Student: The target is interleukin-4, an immune cytokine, here from the fish group Clupeocephala. The binder is an antibody Fv facing its C-terminal helix and a nearby loop.

Target sequence: MRTFLLLVLTLVPVSESKLKIDEILLMEIIQSVNGILNGKGEKMDLDQFIPDIYETGHYSKKTLCQAGMALKGKIPSRSHLQRQLNAYAAYTGTGNCSVSTSGECTMKEFLEKTKACCHYLYSAQRT

Starting design: VH: EVQLVESGGGLVQPGGSLRLSCAASGFTLSSYKIHWVRQAPGKGLEWVARIYADDGSTNYADSVKGRFTISADTSKNTAYLQMNSLRAEDTAVYYCARKGDEEEANGFAYWGQGTLVTVSS VL: DIQMTQSPSSLSASVGDRVTITCRASQDIYTILAWYQQKPGKAPKLLIYSAAALASGVPSRFSGSGSGTDFTLTISSLQPEDFATYYCQQSEDLPLTFGQGTKVEIK

Co-folded model of the target and the binder:
Amino acid sequence: MRTFLLLVLTLVPVSESKLKIDEILLMEIIQSVNGILNGKGEKMDLDQFIPDIYETGHYSKKTLCQAGMALKGKIPSRSHLQRQLNAYAAYTGTGNCSVSTSGECTMKEFLEKTKACCHYLYSAQRT
Amino acid sequence: EVQLVESGGGLVQPGGSLRLSCAASGFTLSSYKIHWVRQAPGKGLEWVARIYADDGSTNYADSVKGRFTISADTSKNTAYLQMNSLRAEDTAVYYCARKGDEEEANGFAYWGQGTLVTVSS
Amino acid sequence: DIQMTQSPSSLSASVGDRVTITCRASQDIYTILAWYQQKPGKAPKLLIYSAAALASGVPSRFSGSGSGTDFTLTISSLQPEDFATYYCQQSEDLPLTFGQGTKVEIK
């Protein structure tokens, strides 16, 4: 936990205004997803299939909780992305969500939508 | 039921002052950011200011910065827009607005009916 | 500031027509765009959030698309109650900004 917070503070621009913990967690998830997608971060099979939790087009704190649940068993539990999604769900009180979906998407599509969801929540928090 | 009701609009001379109120019901005002959005007659929408009473933070459009002050009284569940040094170009219908919950959190799901401010000699 | 450019500024259409309105942001706003409908003398009504998601109670003939800088609102079959002015709005950054509006008039 201390290492997690220190990493966030070194990676996020620090200004006179203080960033809130949920905003920091969202930025960390975005950074982890970007690293996976550009090949410079954690390695992942982007062609594997995963439940399409974003099929309704709605973004929420619950949707990110569902993202963390859908990734279980698809990636190592110790991965930065898995731990960051778990931390966000715990911080926001959404940690017991269920995954219900009629279809699947690729891991690449899932990660792109996860990033979009984080941007949405970050902007809602900031504005 | 979430409701926002503006009041305090009227006719005022240039250089004058007016205070608008936004009375909130159906939610705790300090838990949400409250925005003011205005619309000059026959024109589009312009964001004016916002307040988050939880942490006291405020933001203003450049066109009103230094002349308008947004505030809140949480005991009355009401936000205010103090408008000073009014100009003809401040003539508009003033709306207060709140963002939606959950998925709708980046959209203004709730609006008041608006209150007209006319700045004229 | 992020400028929002809406087009056309007005259009005339008949009931049953497919109507398309575009909105362009001066910089990347990802999907953080809302669409509003406003009728004369009324407050705006939220139609679309997150570029493409329908707000509660909005008919499915309304749809939104786009990401980045280019966005579209579509009304698949215009109804009499859809004659109104439509605004896009970005919430990526302060100040929040609106397009200039598109007035949809009866032909």

How do they meet?

Tutor: Binder residues carry H: or L: for heavy or light chain, numbered sequentially along each; target residues have no prefix. H:Asn106 lies against Tyr120, Ser123 and Ala124 on the helix, while both chains surround the terminal Thr127. All structures and outcomes here are computed, with nothing measured in a lab.

Student: H:Glu102 in CDR-H3 only grazes Tyr59, Ser60 and Tyr120. Rank H:Glu102Gly against the start: which binds more strongly?

Tutor: Neither; they look equivalent in the prediction, so the start remains the working design. Glycine makes no lasting contact, the pose shifts, and H:Asn106 loses some helix contacts. The glutamate itself probably contributes little.

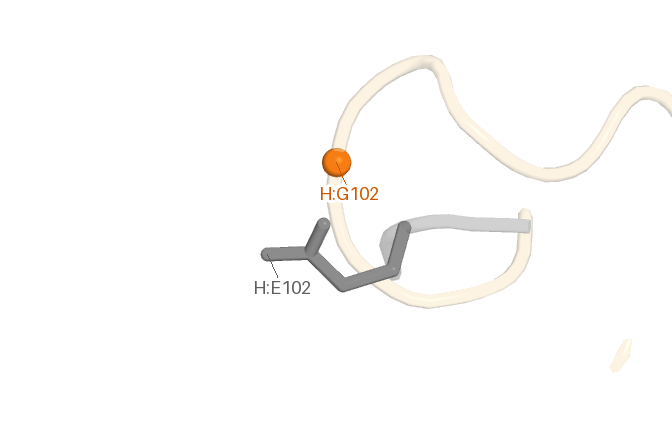
H:Glu102Gly, with the old binder laid onto the new pose: old side chain gray, new orange, and target residues, blue in other close-ups, too distant to draw. Here and below, any dashes link polar atoms that lie close in one sampled model; the text follows the consensus of the predictions, so the two can differ.

Student: L:Ser91 in CDR-L3 brushes Ser123 and Thr127. Is the L:Ser91Pro mutant predicted to bind more strongly?

Tutor: No, it is predicted to bind far more weakly, and serine stays. No reliable pose emerges. Proline restricts the backbone and removes its amide hydrogen, which may distort the loop.

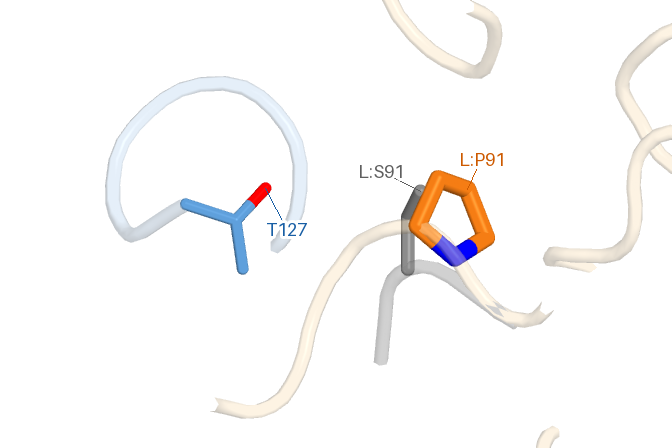
L:Ser91Pro beside target Thr127, laid onto the earlier design's pose.

Student: Framework residue L:Tyr49 hydrogen-bonds to His58. Does L:Tyr49Thr damage the interface?

Tutor: No, predicted binding benefits, and it enters the working design. Threonine has no consistent target contact, and H:Asn106 loses a backbone hydrogen bond to Tyr120, so the contacts don't explain the gain.

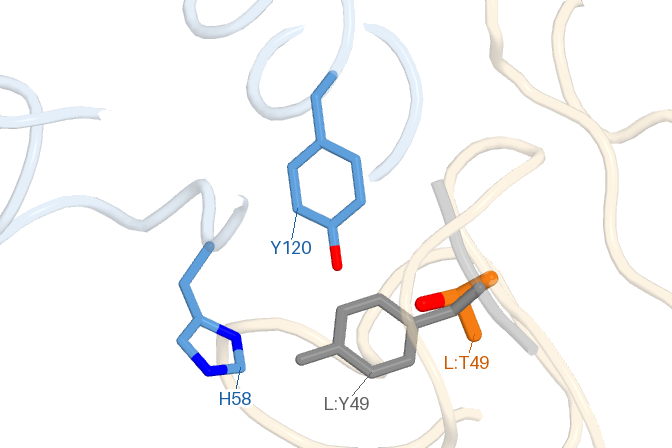
L:Tyr49Thr with target His58 and Tyr120.

Student: The backbone of H:Glu104 in CDR-H3 hydrogen-bonds to Tyr120. Which binds more strongly, H:Glu104Ile or the working design?

Tutor: The working design, by a large predicted margin, so glutamate stays. The mutant cannot be placed with confidence. Perhaps a hydrophobic, beta-branched side chain disfavors the loop shape that presents this backbone.

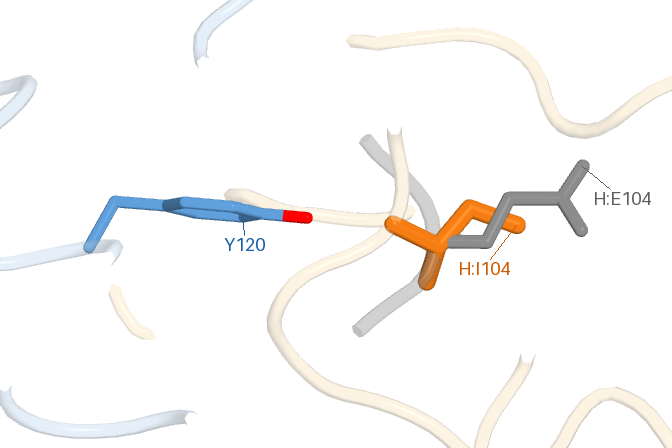
H:Glu104Ile beside target Tyr120, laid onto the earlier design's pose.

Student: L:Ile32 in CDR-L1 rests against Tyr120 and Ser123. Is L:Ile32Val predicted to strengthen binding?

Tutor: Yes, it is modelled as stronger and is kept. Valine only skims His119, Tyr120 and Ser123. H:Asn106 regains its backbone bond to Tyr120 and L:Ser50 bonds to the Gly57 backbone, though the heavy chain loses some contact with Ala124 and Thr127. The smaller side chain may let its neighbors settle closer.

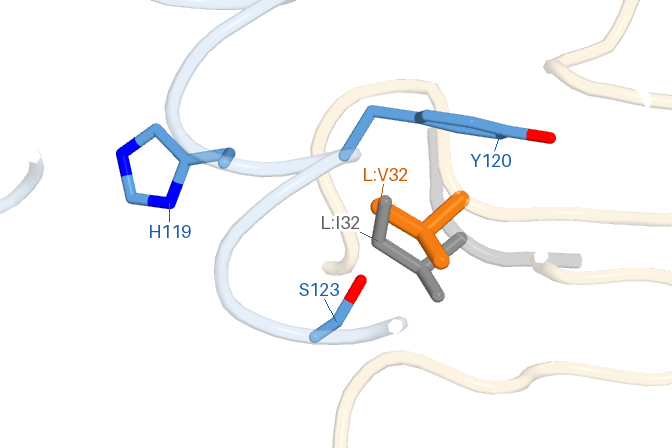
L:Ile32Val with target His119, Tyr120 and Ser123.

Student: L:Leu54 in CDR-L2 hardly reaches His58. Can you tell me whether L:Leu54Lys harms the interface?

Tutor: No harm is predicted; binding likely holds, and leucine stays. Lysine is just as peripheral, which probably explains the tolerance, although H:Asn106 recovers a hydrogen bond to the Ala124 backbone.

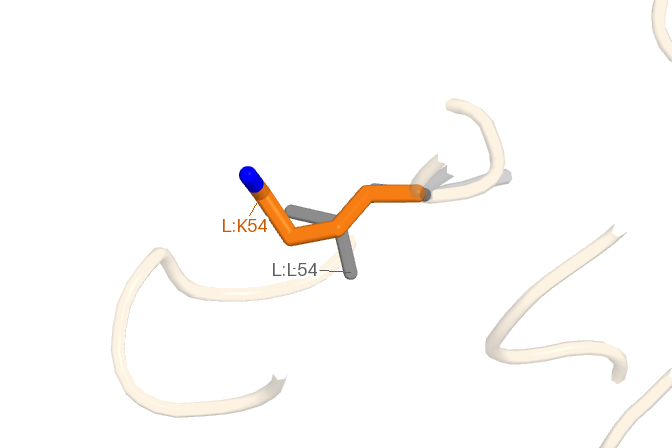
L:Leu54Lys, with no target residue near enough to draw.

Student: L:Ser50 in CDR-L2 bonds to the Gly57 backbone and sits against Tyr59 and Tyr120. How does L:Ser50Leu rank against the working design?

Tutor: The working design is predicted to bind more strongly and stands. Leucine contacts His58, Tyr59 and Tyr120, and CDR-L1 gains contacts too, but the Gly57 bond disappears. Extra packing apparently cannot replace the hydroxyl.

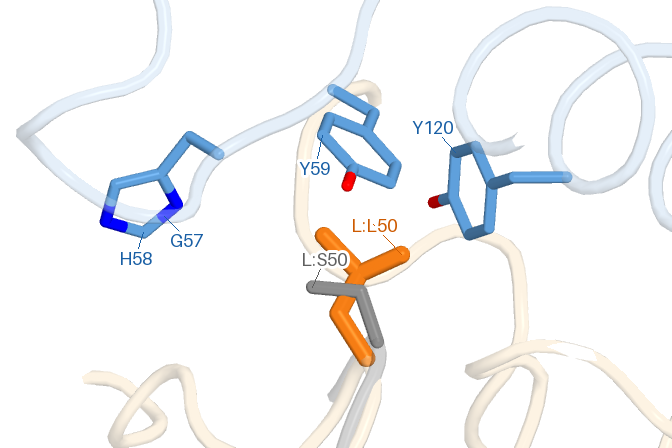
L:Ser50Leu with target Gly57, His58, Tyr59 and Tyr120.

Student: L:Ser91 still lightly touches Ser123 and Thr127. Is L:Ser91Thr predicted to bind more strongly?

Tutor: No, the prediction is comparable, so it isn't adopted. Threonine makes the same faint contacts. Unlike proline, it probably preserves the loop's backbone shape.

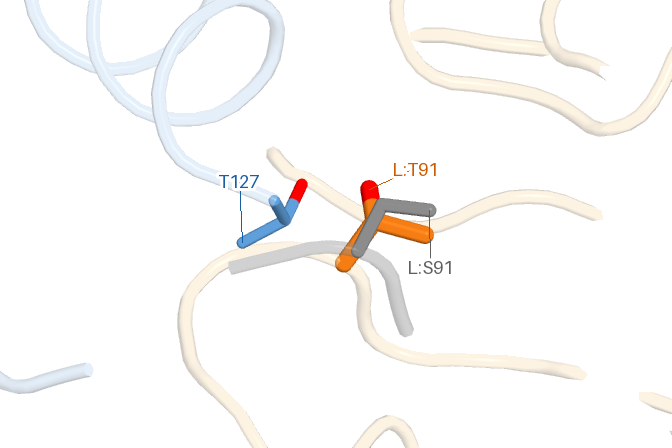
L:Ser91Thr with target Thr127.

Student: H:Lys99 in CDR-H3 hydrogen-bonds to Thr127. Would H:Lys99Gly damage the interface?

Tutor: Yes, binding is expected to suffer, so lysine stays. Glycine has no stable contact, and hydrogen bonds vanish from H:His35 to Thr127 and from H:Glu103 and H:Asn106 to Tyr120, despite new contacts at Ala124 and Gly57. Lysine's positive charge may suit the target's carboxyl end, while glycine may loosen the loop.

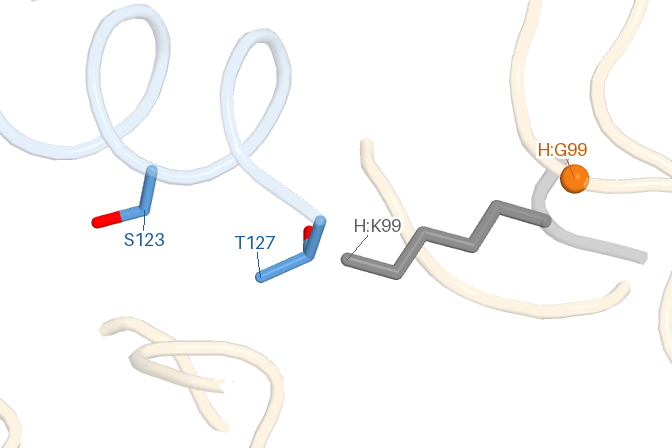
H:Lys99Gly with target Ser123 and Thr127.

Student: L:Ser50Asp replaces the serine contacting Gly57, Tyr59 and Tyr120. Which binds more strongly, mutant or working design?

Tutor: The prediction favors the working design, so serine remains. Aspartate still meets both tyrosines but loses the Gly57 bond, as leucine does. Neither side chain normally donates a hydrogen bond, which suggests this spot needs a small donor.

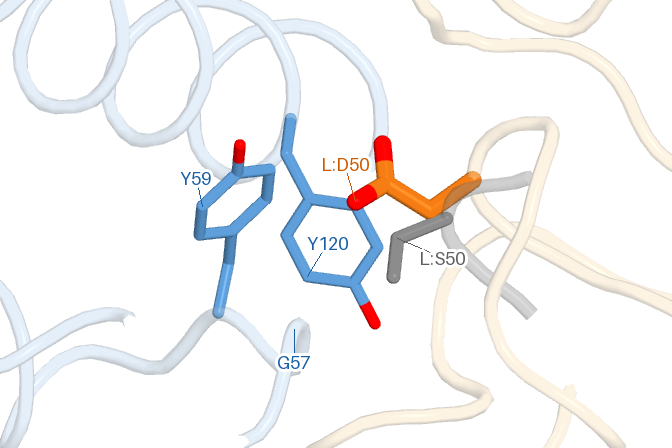
L:Ser50Asp with target Gly57, Tyr59 and Tyr120.

Student: L:Asp93 in CDR-L3 just grazes Thr127. Is L:Asp93Leu predicted to be stronger?

Tutor: No, computed binding is about the same, and it is left out. Leucine also only grazes Thr127, while L:Ala53 picks up contact with Gly57. Charge seems to matter little at this marginal position.

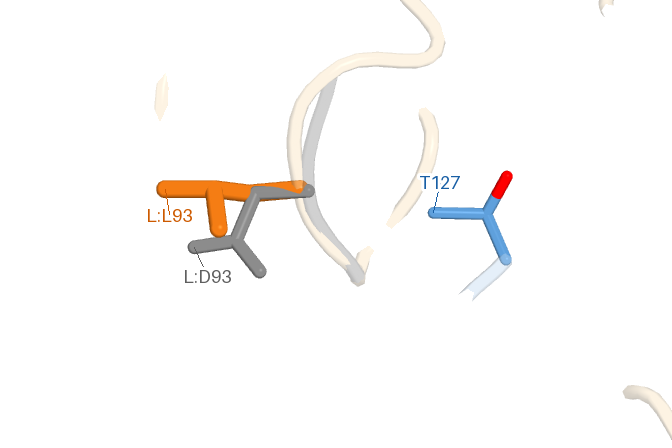
L:Asp93Leu with target Thr127.

Student: Its neighbor L:Glu92 now makes only glancing contact with His119, Ser123 and Thr127. Does L:Glu92Tyr hurt the interface?

Tutor: No, it is predicted to benefit binding and is carried forward. The tyrosine's backbone hydrogen-bonds to Ser123, the L:Ser91 backbone bonds to Thr127, and H:Asn106 bonds to the Ala124 backbone. The ring may help indirectly, by seating CDR-L3 better.

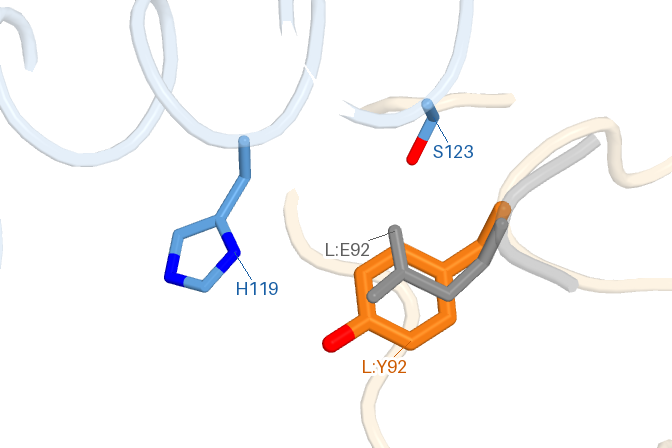
L:Glu92Tyr with target His119 and Ser123.

Student: In this working design, L:Thr49 hydrogen-bonds to Tyr120. How does the reversal, L:Thr49Tyr, rank?

Tutor: The working design has the stronger predicted binding, so threonine stays. Tyrosine scarcely reaches His58. New hydrogen bonds form elsewhere, but L:Ser50 loses its Gly57 bond and H:Asn106 loses contacts with Ser123 and Ala124. Threonine wins in both backgrounds, possibly because the larger ring hinders close seating.

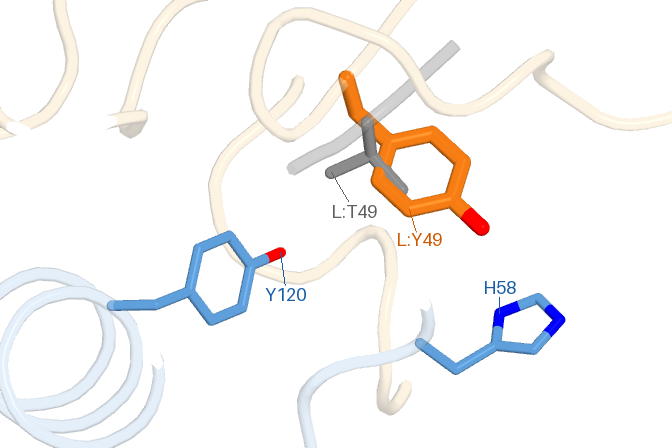
L:Thr49Tyr with target His58 and Tyr120.

Student: L:Thr31 in CDR-L1 brushes Tyr59 and Ala116. Is L:Thr31Val predicted to bind more strongly?

Tutor: Yes, modelled binding is stronger, and the substitution is kept. Valine nestles against both residues. L:Tyr30 gains contact with Ala116 and a hydrogen bond to His119, though H:Ala105 loses its backbone bond to Tyr120. Swapping a hydroxyl for a methyl keeps the shape and probably suits this nonpolar patch.

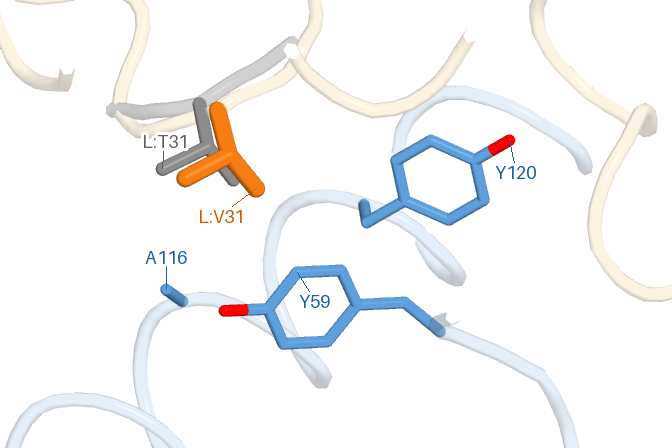
L:Thr31Val with target Tyr59, Ala116 and Tyr120.

Student: Which design is best overall?

Tutor: The one carrying L:Thr31Val + L:Ile32Val + L:Tyr49Thr + L:Glu92Tyr. It is predicted to bind far better than the start, with a confidently modelled interface.

Final design: VH: EVQLVESGGGLVQPGGSLRLSCAASGFTLSSYKIHWVRQAPGKGLEWVARIYADDGSTNYADSVKGRFTISADTSKNTAYLQMNSLRAEDTAVYYCARKGDEEEANGFAYWGQGTLVTVSS VL: DIQMTQSPSSLSASVGDRVTITCRASQDIYVVLAWYQQKPGKAPKLLITSAAALASGVPSRFSGSGSGTDFTLTISSLQPEDFATYYCQQSYDLPLTFGQGTKVEIK

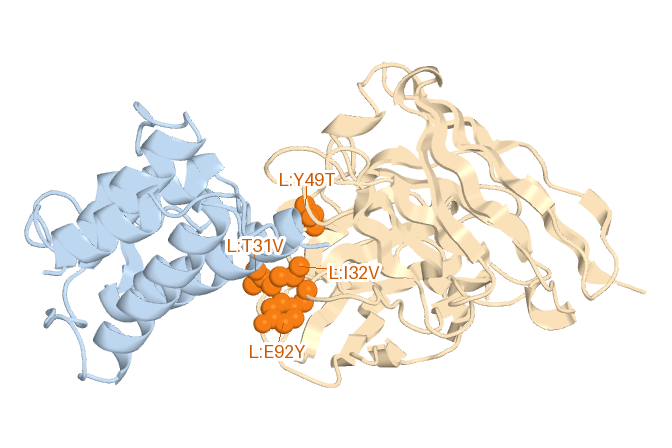
The whole final complex, target pale blue and binder pale orange, with side chains that differ from the start as orange spheres.

Student: What does this target want from a binder?

Tutor: The predictions favor a close fit around Tyr120 and a polar grip on the chain's end. H:Asn106 and the H:Glu103 backbone hydrogen-bond to the helix. H:Lys33, H:His35 and H:Lys99 bond to the terminal residues, with L:Leu94 and L:Leu96 against Thr127.

On the light chain, they favor compact side chains: nonpolar valines at L:31 and L:32, threonine at L:49, and serine at L:50 to bond with Gly57. Aromatic rings fit beside His119, where L:Tyr30 and L:Tyr92 lie in the final model.

They argue against proline at L:91, isoleucine at H:104, glycine at H:99, tyrosine at L:49, and leucine or aspartate at L:50. The substitutions tried at the peripheral H:102, L:54 and L:93 leave predicted binding about the same.